Antibody design against an actinomycete DUF5825 family protein

The surface covered by the binder consists of a helix, a neighbouring strand and the loops around them, with hydrophobic side chains lying among charged ones. The target is a DUF5825 family protein from Actinomycetes, possibly a single domain of it, and the binder is an antibody Fv. All structures and binding outcomes here are computed, and none is measured.

Target sequence: MIEVERPVRLDAADGQATSRFVAWLRDRLSEGLAVAWRASLDPRLDASPLYHLPPPLPEGPGEQDPALVRWRASYRPGVCFYRVGPGFIQVKDLRGPGGPSRYTLTQDPYLSLFTRCLTPTLLTDLTEDARRIADALLAERLLIAVGAPGDRWVTTLPSRMRRWPVPSYLI

Starting design: VH: EVQLVESGGGLVQPGGSLRLSCAASGFSIKFFKMHWVRQAPGKGLEWVASIRALLNRESYADSVKGRFTISADTSKNTAYLQMNSLRAEDTAVYYCARDSNEEFVSGVLEYWGQGTLVTVSS VL: DIQMTQSPSSLSASVGDRVTITCRASQSIFKYLAWYQQKPGKAPKLLIYSASILKSGVPSRFSGSRSGTDFTLTISSLQPEDFATYYCQQSYSYPATFGQGTKVEIK

Predicted structure:
Amino acid sequence: MIEVERPVRLDAADGQATSRFVAWLRDRLSEGLAVAWRASLDPRLDASPLYHLPPPLPEGPGEQDPALVRWRASYRPGVCFYRVGPGFIQVKDLRGPGGPSRYTLTQDPYLSLFTRCLTPTLLTDLTEDARRIADALLAERLLIAVGAPGDRWVTTLPSRMRRWPVPSYLI
Amino acid sequence: EVQLVESGGGLVQPGGSLRLSCAASGFSIKFFKMHWVRQAPGKGLEWVASIRALLNRESYADSVKGRFTISADTSKNTAYLQMNSLRAEDTAVYYCARDSNEEFVSGVLEYWGQGTLVTVSS
Amino acid sequence: DIQMTQSPSSLSASVGDRVTITCRASQSIFKYLAWYQQKPGKAPKLLIYSASILKSGVPSRFSGSRSGTDFTLTISSLQPEDFATYYCQQSYSYPATFGQGTKVEIK
Repeated sequence: MIEVERPVRLDAADGQATSRFVAWLRDRLSEGLAVAWRASLDPRLDASPLYHLPPPLPEGPGEQDPALVRWRASYRPGVCFYRVGPGFIQVKDLRGPGGPSRYTLTQDPYLSLFTRCLTPTLLTDLTEDARRIADALLAERLLIAVGAPGDRWVTTLPSRMRRWPVPSYLI
Repeated sequence: EVQLVESGGGLVQPGGSLRLSCAASGFSIKFFKMHWVRQAPGKGLEWVASIRALLNRESYADSVKGRFTISADTSKNTAYLQMNSLRAEDTAVYYCARDSNEEFVSGVLEYWGQGTLVTVSS
Repeated sequence: DIQMTQSPSSLSASVGDRVTITCRASQSIFKYLAWYQQKPGKAPKLLIYSASILKSGVPSRFSGSRSGTDFTLTISSLQPEDFATYYCQQSYSYPATFGQGTKVEIK
């Protein structure tokens, strides 16, 4: 169990700090580590793309932020993950009320950008072609973008499936 | 300047096959989700299928799953709908549409073609 | 699948009238609702997305709003070119689903 000592603000205007925490949380999930943390949620931020990540602690008994209730209800192992194979990345996404989504990324611009954005990336640092690929991944909710106009940061959302002999449908 | 032109519609017998084409211009389909939506005569709109070609992600309505195949040729900037085992209830105008790609707004049909009529009749 | 229920199925109105069309989702779709206008013999055109955002070039007499799972398209002062069929569509989850449509007719 990793405990985050101070509350974390998920701030729609602070893309760098927000995306860094999201990427950190994704990576702890990829390592199979439990995380205890408290959130301060910017009401402008749509947190629904994050519901596969370990949710923040409850604020207390009684009334709960509907976004936090939905986050806890949606969170379980294997909700949104990727695996790496020779020359490809496969993604499985169960975060929506629709049926499961499966993606196979086989071409370098998509493979490279998915991988690059595992590290939070400033959108204005991308070439125009890379930006269009990022837009496609954002539209599929495989990236999240946070920040003010002109200072938006992206990070890749799926957690990595562990390569132990556990069948992929269990994680 | 965005344009979508459907073709390949026509009269076909039940159990037959037909291939629809959607030629796109003014943008590259490799960056966008492409859709097929149909409208039976005098009826509402029904989503049929969608594709993100470079992500190998295809989706189908339950009513066409196993019979229809969506595909794209990015070098020709054209999407296709292969329709097999056609039934009378597949009779409709088939529209090609482009997704908006606005942040977290996938599934919004921003541009539409003029449609191609498919009639399945004995 | 998420069911989208439009009402009314048709309405008659005069030029200058305020027109309201409603659409109800069978479950929460948050703000992910689009409105389309379709004239006879033509393809649909996108009017509104994300429940309330007007597509560029759409007249300001069109507006959209949300209350829970209930969504409303309002035409504040109906014009002759607004006589058409209107469809709502959820874009929250696969598969995308449409309302049955609302035909807006003269008189």

The prefixes H: and L: mark the antibody's heavy and light chains, while target residues have no prefix. Numbering runs sequentially along each chain and follows no antibody scheme.

In the starting model, CDR-H2 lies along the target strand around T104, with H:L55 among Y103, L105, Y110 and L137. On the helix, H:F31 rests against R132 and I133, and H:K33 and H:R52 pair with E140. CDR-H3 reaches L138, A139 and R152, and the light chain meets D46, R70 and P97. This is the first working design, the term for the best design so far, from which each round is made and against which it is compared.

Round 1 makes the swaps H:F31→E + L:Y32→K, and the predicted effect is strongly negative. The phenylalanine in CDR-H1 covers R132 and I133, and the tyrosine in CDR-L1 hydrogen bonds to D46. On paper the new charges complement R132 and D46, yet the variant has no reliable placement on the target. Charge pairing may be a poor substitute for the aromatic contacts, though the swaps cannot be judged separately.

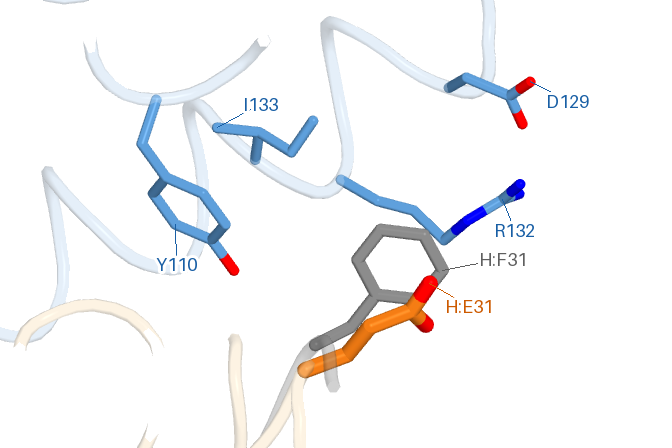
H:F31→E beside Y110, D129, R132 and I133, with the old side chain gray, the new one orange and target residues blue. Each close-up shows one of several predicted models, with close polar atoms joined by dashes; only those that persist from model to model count as bonds in the text.

Round 2 tries H:K30→Y + H:F31→W + H:K33→A, which underperforms by a wide margin in silico. These CDR-H1 positions supply a backbone hydrogen bond to Y110, the packing on R132 and I133, and a salt bridge to E140. Alanine cannot form that bridge, and the larger rings may crowd the site. The model settles on no dependable pose, so either cause is conjecture.

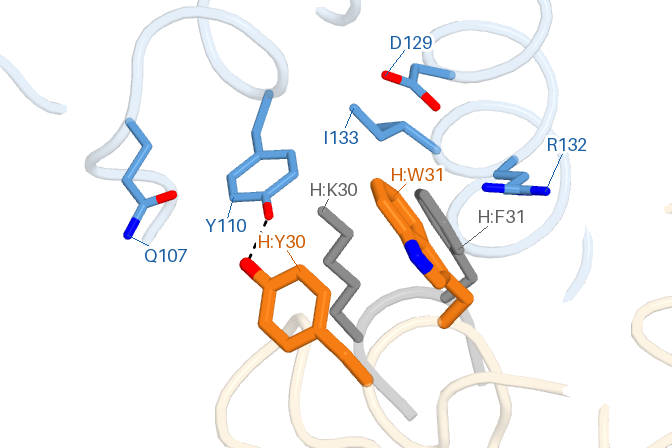
H:F31→W and H:K30→Y with Q107, Y110, D129, R132 and I133.

With H:L55→S + L:F30→N + L:Y32→K, round 3 has a large negative predicted effect. Serine is too small and polar to replace leucine among Y103, L105, Y110 and L137. The light chain also gives up the ring against R70 and the tyrosine bonded to D46. Loss of hydrophobic contact is a plausible cause, but the resulting complex is too uncertain to confirm it.

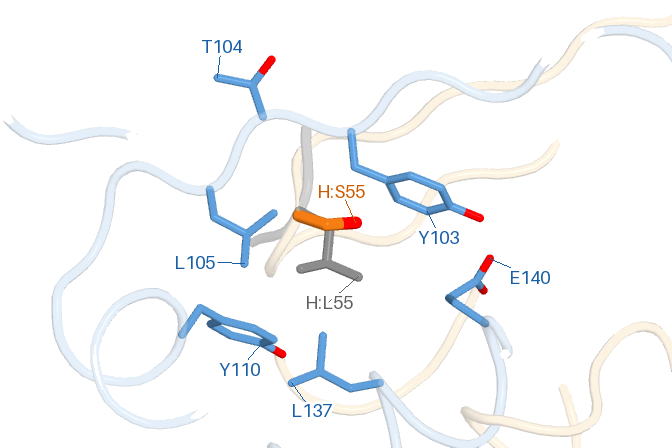
H:L55→S, laid onto the earlier design's pose, with Y103, L105, Y110 and L137.

In round 4, H:K33→R + H:L55→V + L:Y94→F underperforms heavily in silico, again without a trustworthy pose. Each swap looks conservative. However, arginine presents its charge to E140 with a different geometry, and valine is shorter than leucine and may not reach as far into the hydrophobic patch. The CDR-L3 tyrosine only grazes G98 to begin with. No single swap can be blamed.

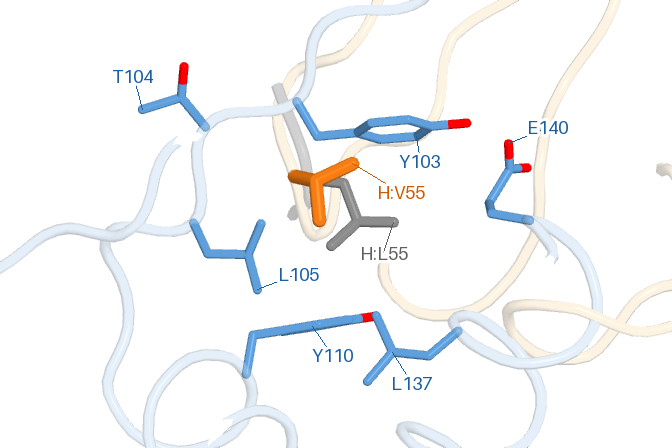
H:L55→V, laid onto the earlier design's pose, near Y103, L105, Y110 and E140.

Round 5 changes only L:Y94→N, and it outperforms the starting design in silico. Asparagine brushes G98 just as tyrosine does, while H:N101, over in CDR-H3, gains packing against D135. Removing a bulky ring may let the Fv settle a little differently, but the local contacts do not explain the gain. L:N94 joins the working design.

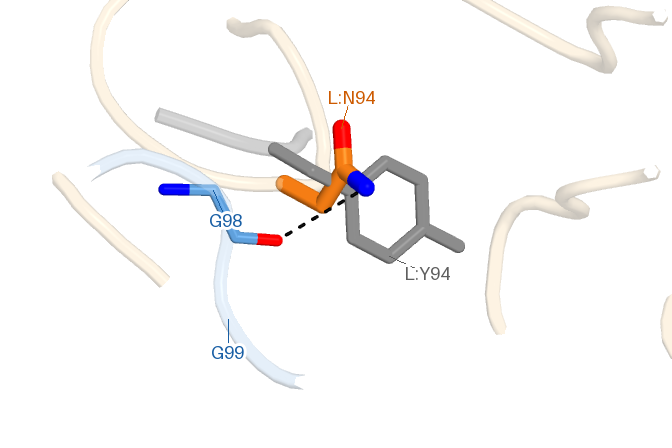
L:Y94→N next to G98 and G99.

For H:L55→F in round 6, the predicted effect is negative. Phenylalanine keeps the backbone hydrogen bond with T104 and the packing on Y103, L105 and L137, but it leaves Y110 for A136 and E140. L:Y32 picks up R141, while H:K30 loses its bond to Y110 and H:F31 loses I133. The larger ring seems to fit at some cost to the neighbouring CDR-H1 contacts, and leucine stays.

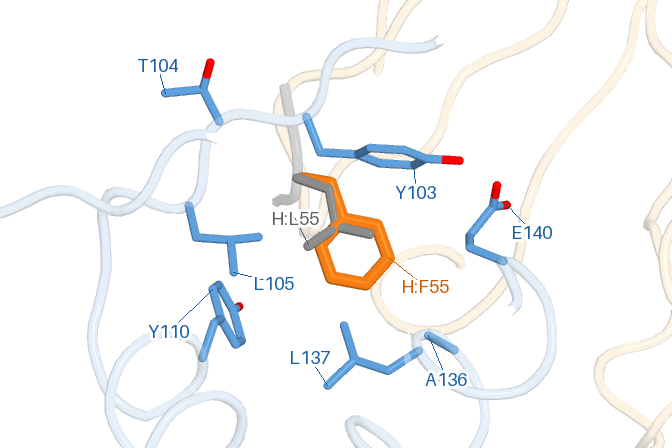
H:L55→F among Y103, L105, Y110, A136, L137 and E140.

Round 7 introduces H:N56→P, which underperforms sharply in silico. The asparagine packs against T104 and hydrogen bonds to its backbone, while the variant yields no credible complex. Proline cannot donate a hydrogen bond, and it restricts the loop right beside H:L55. Either property could break the fit of CDR-H2 to the strand.

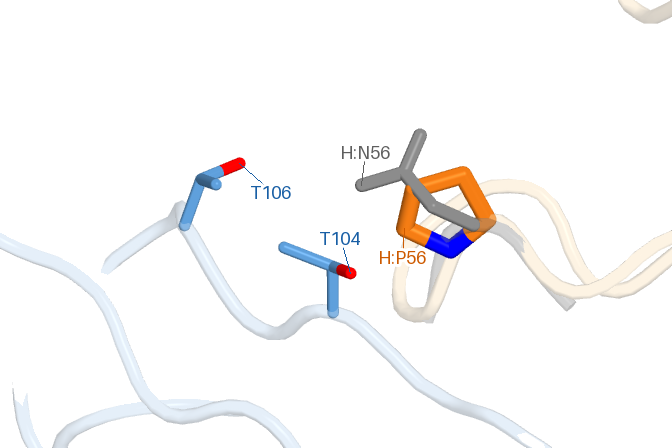
H:N56→P, laid onto the earlier design's pose, beside T104 and T106.

The swaps of round 8 are H:K30→W + H:K33→R + L:N94→L, and their predicted effect is very negative. They alter the residue bonded to Y110, the lysine paired with E140 and the asparagine near G98, leaving no pose firm enough to read. Arginine at H:33 appears in round 4 as well, which makes it suspect, although it is never tested alone.

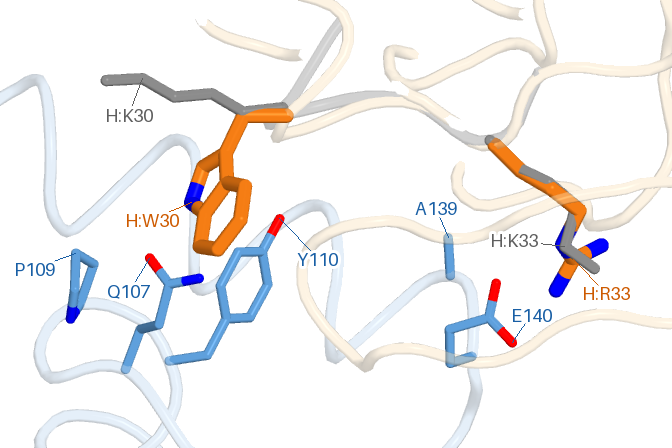
H:K30→W and H:K33→R, laid onto the earlier design's pose, with Q107, P109, Y110, A139 and E140.

Round 9 combines H:F104→G + L:Y32→N and outperforms the working design by a large margin in silico. Beforehand, the CDR-H3 phenylalanine packs on L138 and the tyrosine only skims D46. Neither replacement holds a lasting contact, so the contacts do not account for the result. Less bulk or a more flexible CDR-H3 may ease the approach to the helix. Both swaps are carried forward, with the credit undivided.

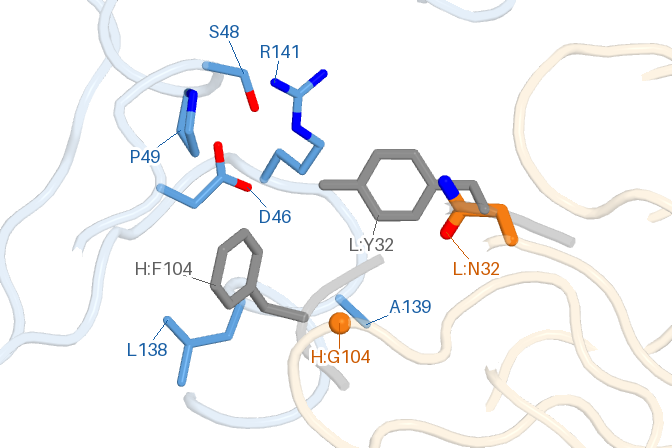
H:F104→G and L:Y32→N near D46, P49, L138 and R141.

Round 10, H:F31→E + H:N101→P, has a strongly negative predicted effect. Glutamate does form a salt bridge with R132, but the ring's packing there and on I133 is gone, and proline keeps only a faint contact with D135. H:K30 loses its bond to Y110 and H:N56 its packing on T104. New contacts from H:E103 to R131 and R152, and from L:F30 to D46, do not compensate. Added salt bridges evidently need not mean a better design.

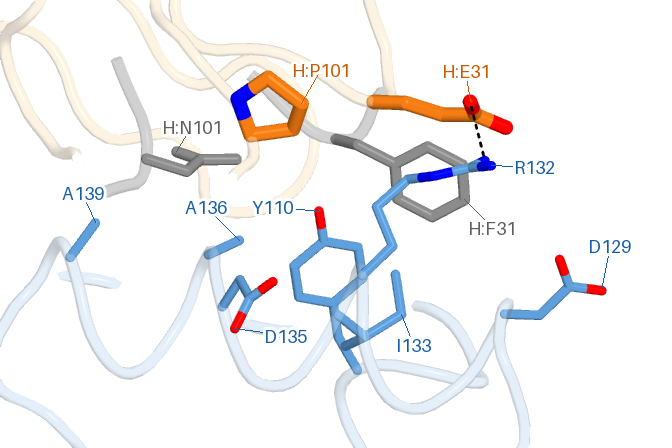
H:F31→E and H:N101→P with R132, I133, D135 and A136.

In round 11, H:L54→V + H:L55→F performs about level with the working design in silico and is not adopted. Valine packs on Y110 as leucine does. Phenylalanine again trades Y110 for A136 and E140, and H:K30 again loses its hydrogen bond. A smaller neighbour might make room for the ring, but the design has also changed elsewhere since round 6, so that is uncertain.

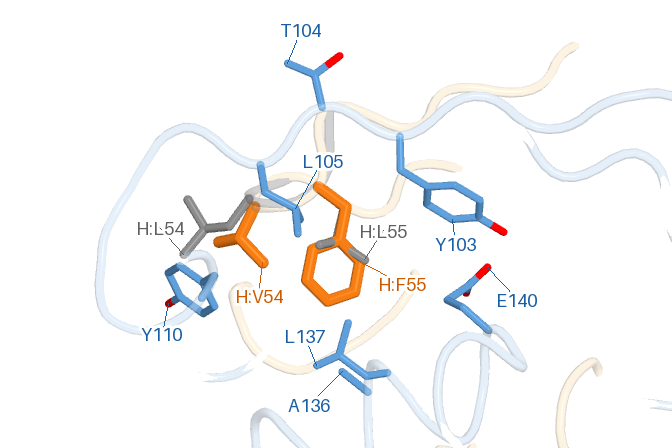
H:L55→F and H:L54→V with Y103, L105, Y110, L137 and E140.

H:R52→S + H:N101→P, in round 12, underperforms severely in silico. Arginine lies across A136 and E140 and forms a salt bridge with the latter, whereas serine holds no stable contact. Proline once more just grazes D135. The pose shifts, bringing H:L55 onto E140 and L:F30 and L:Y92 onto D46, while CDR-H1 loses Y110 and I133 and H:L55 leaves L105. Losing the arginine plausibly frees the Fv to slide, but the proline confounds that reading.

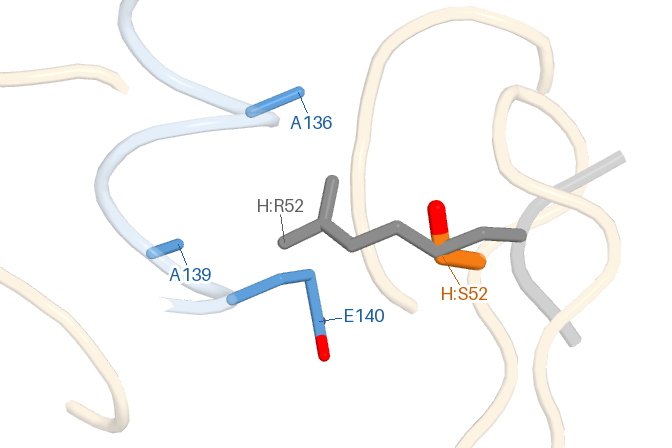
H:R52→S facing A136, A139 and E140.

Round 13 brings H:V105→S + L:F30→Y + L:N32→Y, and the predicted effect is positive. None of the outgoing residues has a persistent contact. Serine now lightly meets A139, the restored L:Y32 brushes D46, and L:Y30 stays clear of the target. More telling, H:E103 packs on L138 and H:G104 forms a backbone-to-backbone hydrogen bond with it, suggesting that CDR-H3 sits more closely on the helix. All three swaps are kept. Since tyrosine returns at L:32, asparagine there appears dispensable.

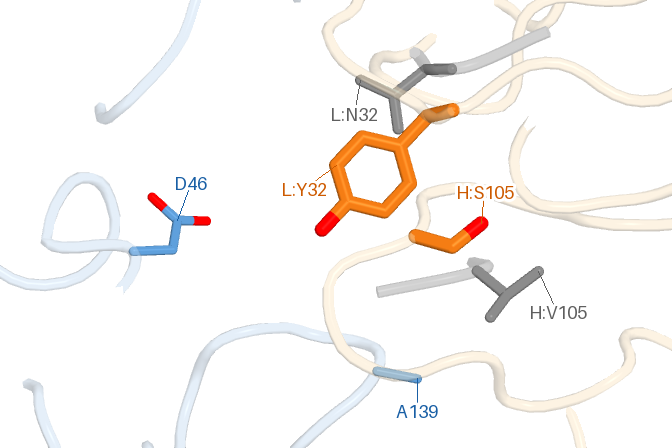
L:N32→Y and H:V105→S with D46 and A139.

Round 14 tests H:N101→P alone, and it underperforms greatly in silico. Asparagine makes only glancing contact with D135, A136 and A139, and proline holds none. Both the H:E103 packing and the H:G104 bond at L138 disappear. This position therefore seems to matter through the shape it allows CDR-H3. The proline could also explain much of the loss in rounds 10 and 12, which weakens the case against its partners there.

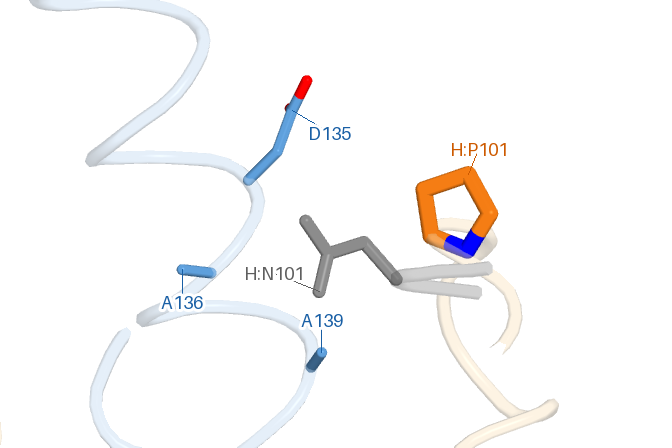
H:N101→P opposite D135, A136 and A139.

For round 15, H:L55→Y + H:N56→R + L:S93→I, the predicted effect is steeply negative. The original residues fill the hydrophobic patch, bond to the T104 backbone and rest on P97. All the replacements are larger, and tyrosine brings a hydroxyl to a largely nonpolar site. Crowding is a reasonable guess, but the model cannot place this variant with confidence.

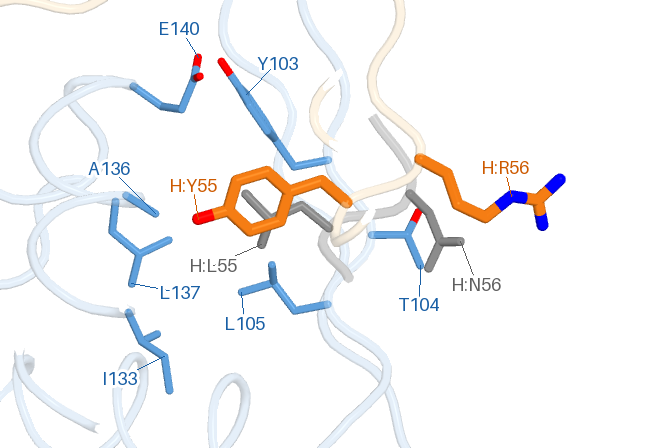
H:L55→Y and H:N56→R, laid onto the earlier design's pose, with Y103, T104, L105 and L137.

Round 16 makes L:P95→K, and the predicted effect is neutral. The CDR-L3 proline has no sustained contact, and lysine only skims G98. Next door, L:N94 gains packing on G98 and a hydrogen bond to S101, but these peripheral additions bring no clear benefit, so proline stays.

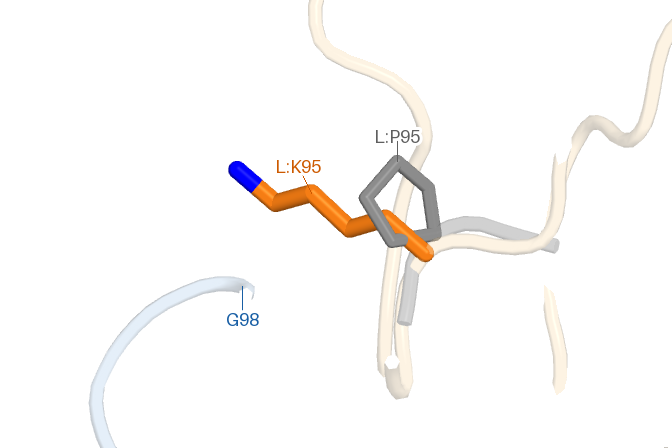
L:P95→K near G98.

The best design overall is the one from round 13, which far outperforms the start in silico and has a confidently predicted interface. It differs from the start by H:F104→G + H:V105→S + L:F30→Y + L:Y94→N, with L:32 back at its original tyrosine.

Final design: VH: EVQLVESGGGLVQPGGSLRLSCAASGFSIKFFKMHWVRQAPGKGLEWVASIRALLNRESYADSVKGRFTISADTSKNTAYLQMNSLRAEDTAVYYCARDSNEEGSSGVLEYWGQGTLVTVSS VL: DIQMTQSPSSLSASVGDRVTITCRASQSIYKYLAWYQQKPGKAPKLLIYSASILKSGVPSRFSGSRSGTDFTLTISSLQPEDFATYYCQQSYSNPATFGQGTKVEIK

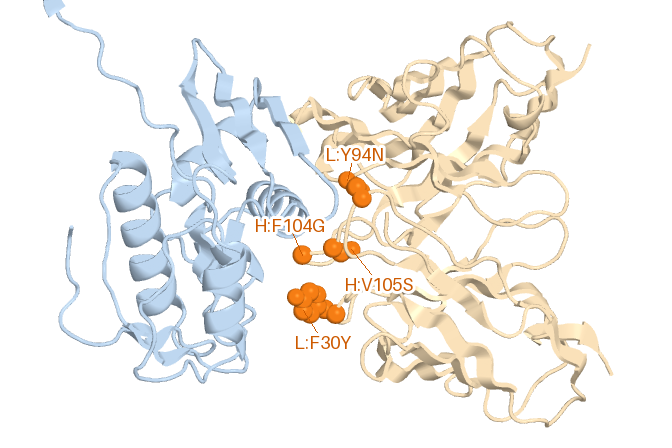
The whole final complex, with the target pale blue, the binder pale orange and the side chains that differ from the start as orange spheres.

The predictions favor a binder that grips both strand and helix through its heavy chain. On the strand side, that means a medium-sized hydrophobe at H:55 among Y103, L105, Y110 and L137, with leucine preferred and phenylalanine at best equal. It also means a hydrogen-bonding asparagine at H:56 against the T104 backbone. H:L54 and the H:K30 backbone contact hold Y110, and H:R57 meets S101 and Y103. On the helix, the favored design keeps an aromatic H:F31 over D129, R132 and I133 and the positive charges of H:K33 and H:R52 at E140, although those three positions are only ever changed alongside others.

In CDR-H3, the predictions favor asparagine at H:101, an acidic H:E103 paired with R152, and small residues at H:104 and H:105, where the loop backbone meets L138. The light chain contributes less, with L:Y92 and L:S93 on P97 and asparagine preferred to tyrosine at L:94. The clearest things to avoid are prolines at H:56 and H:101. Combinations that shrink H:55, rework CDR-H1 or replace aromatic contacts with charges also fare poorly in the models.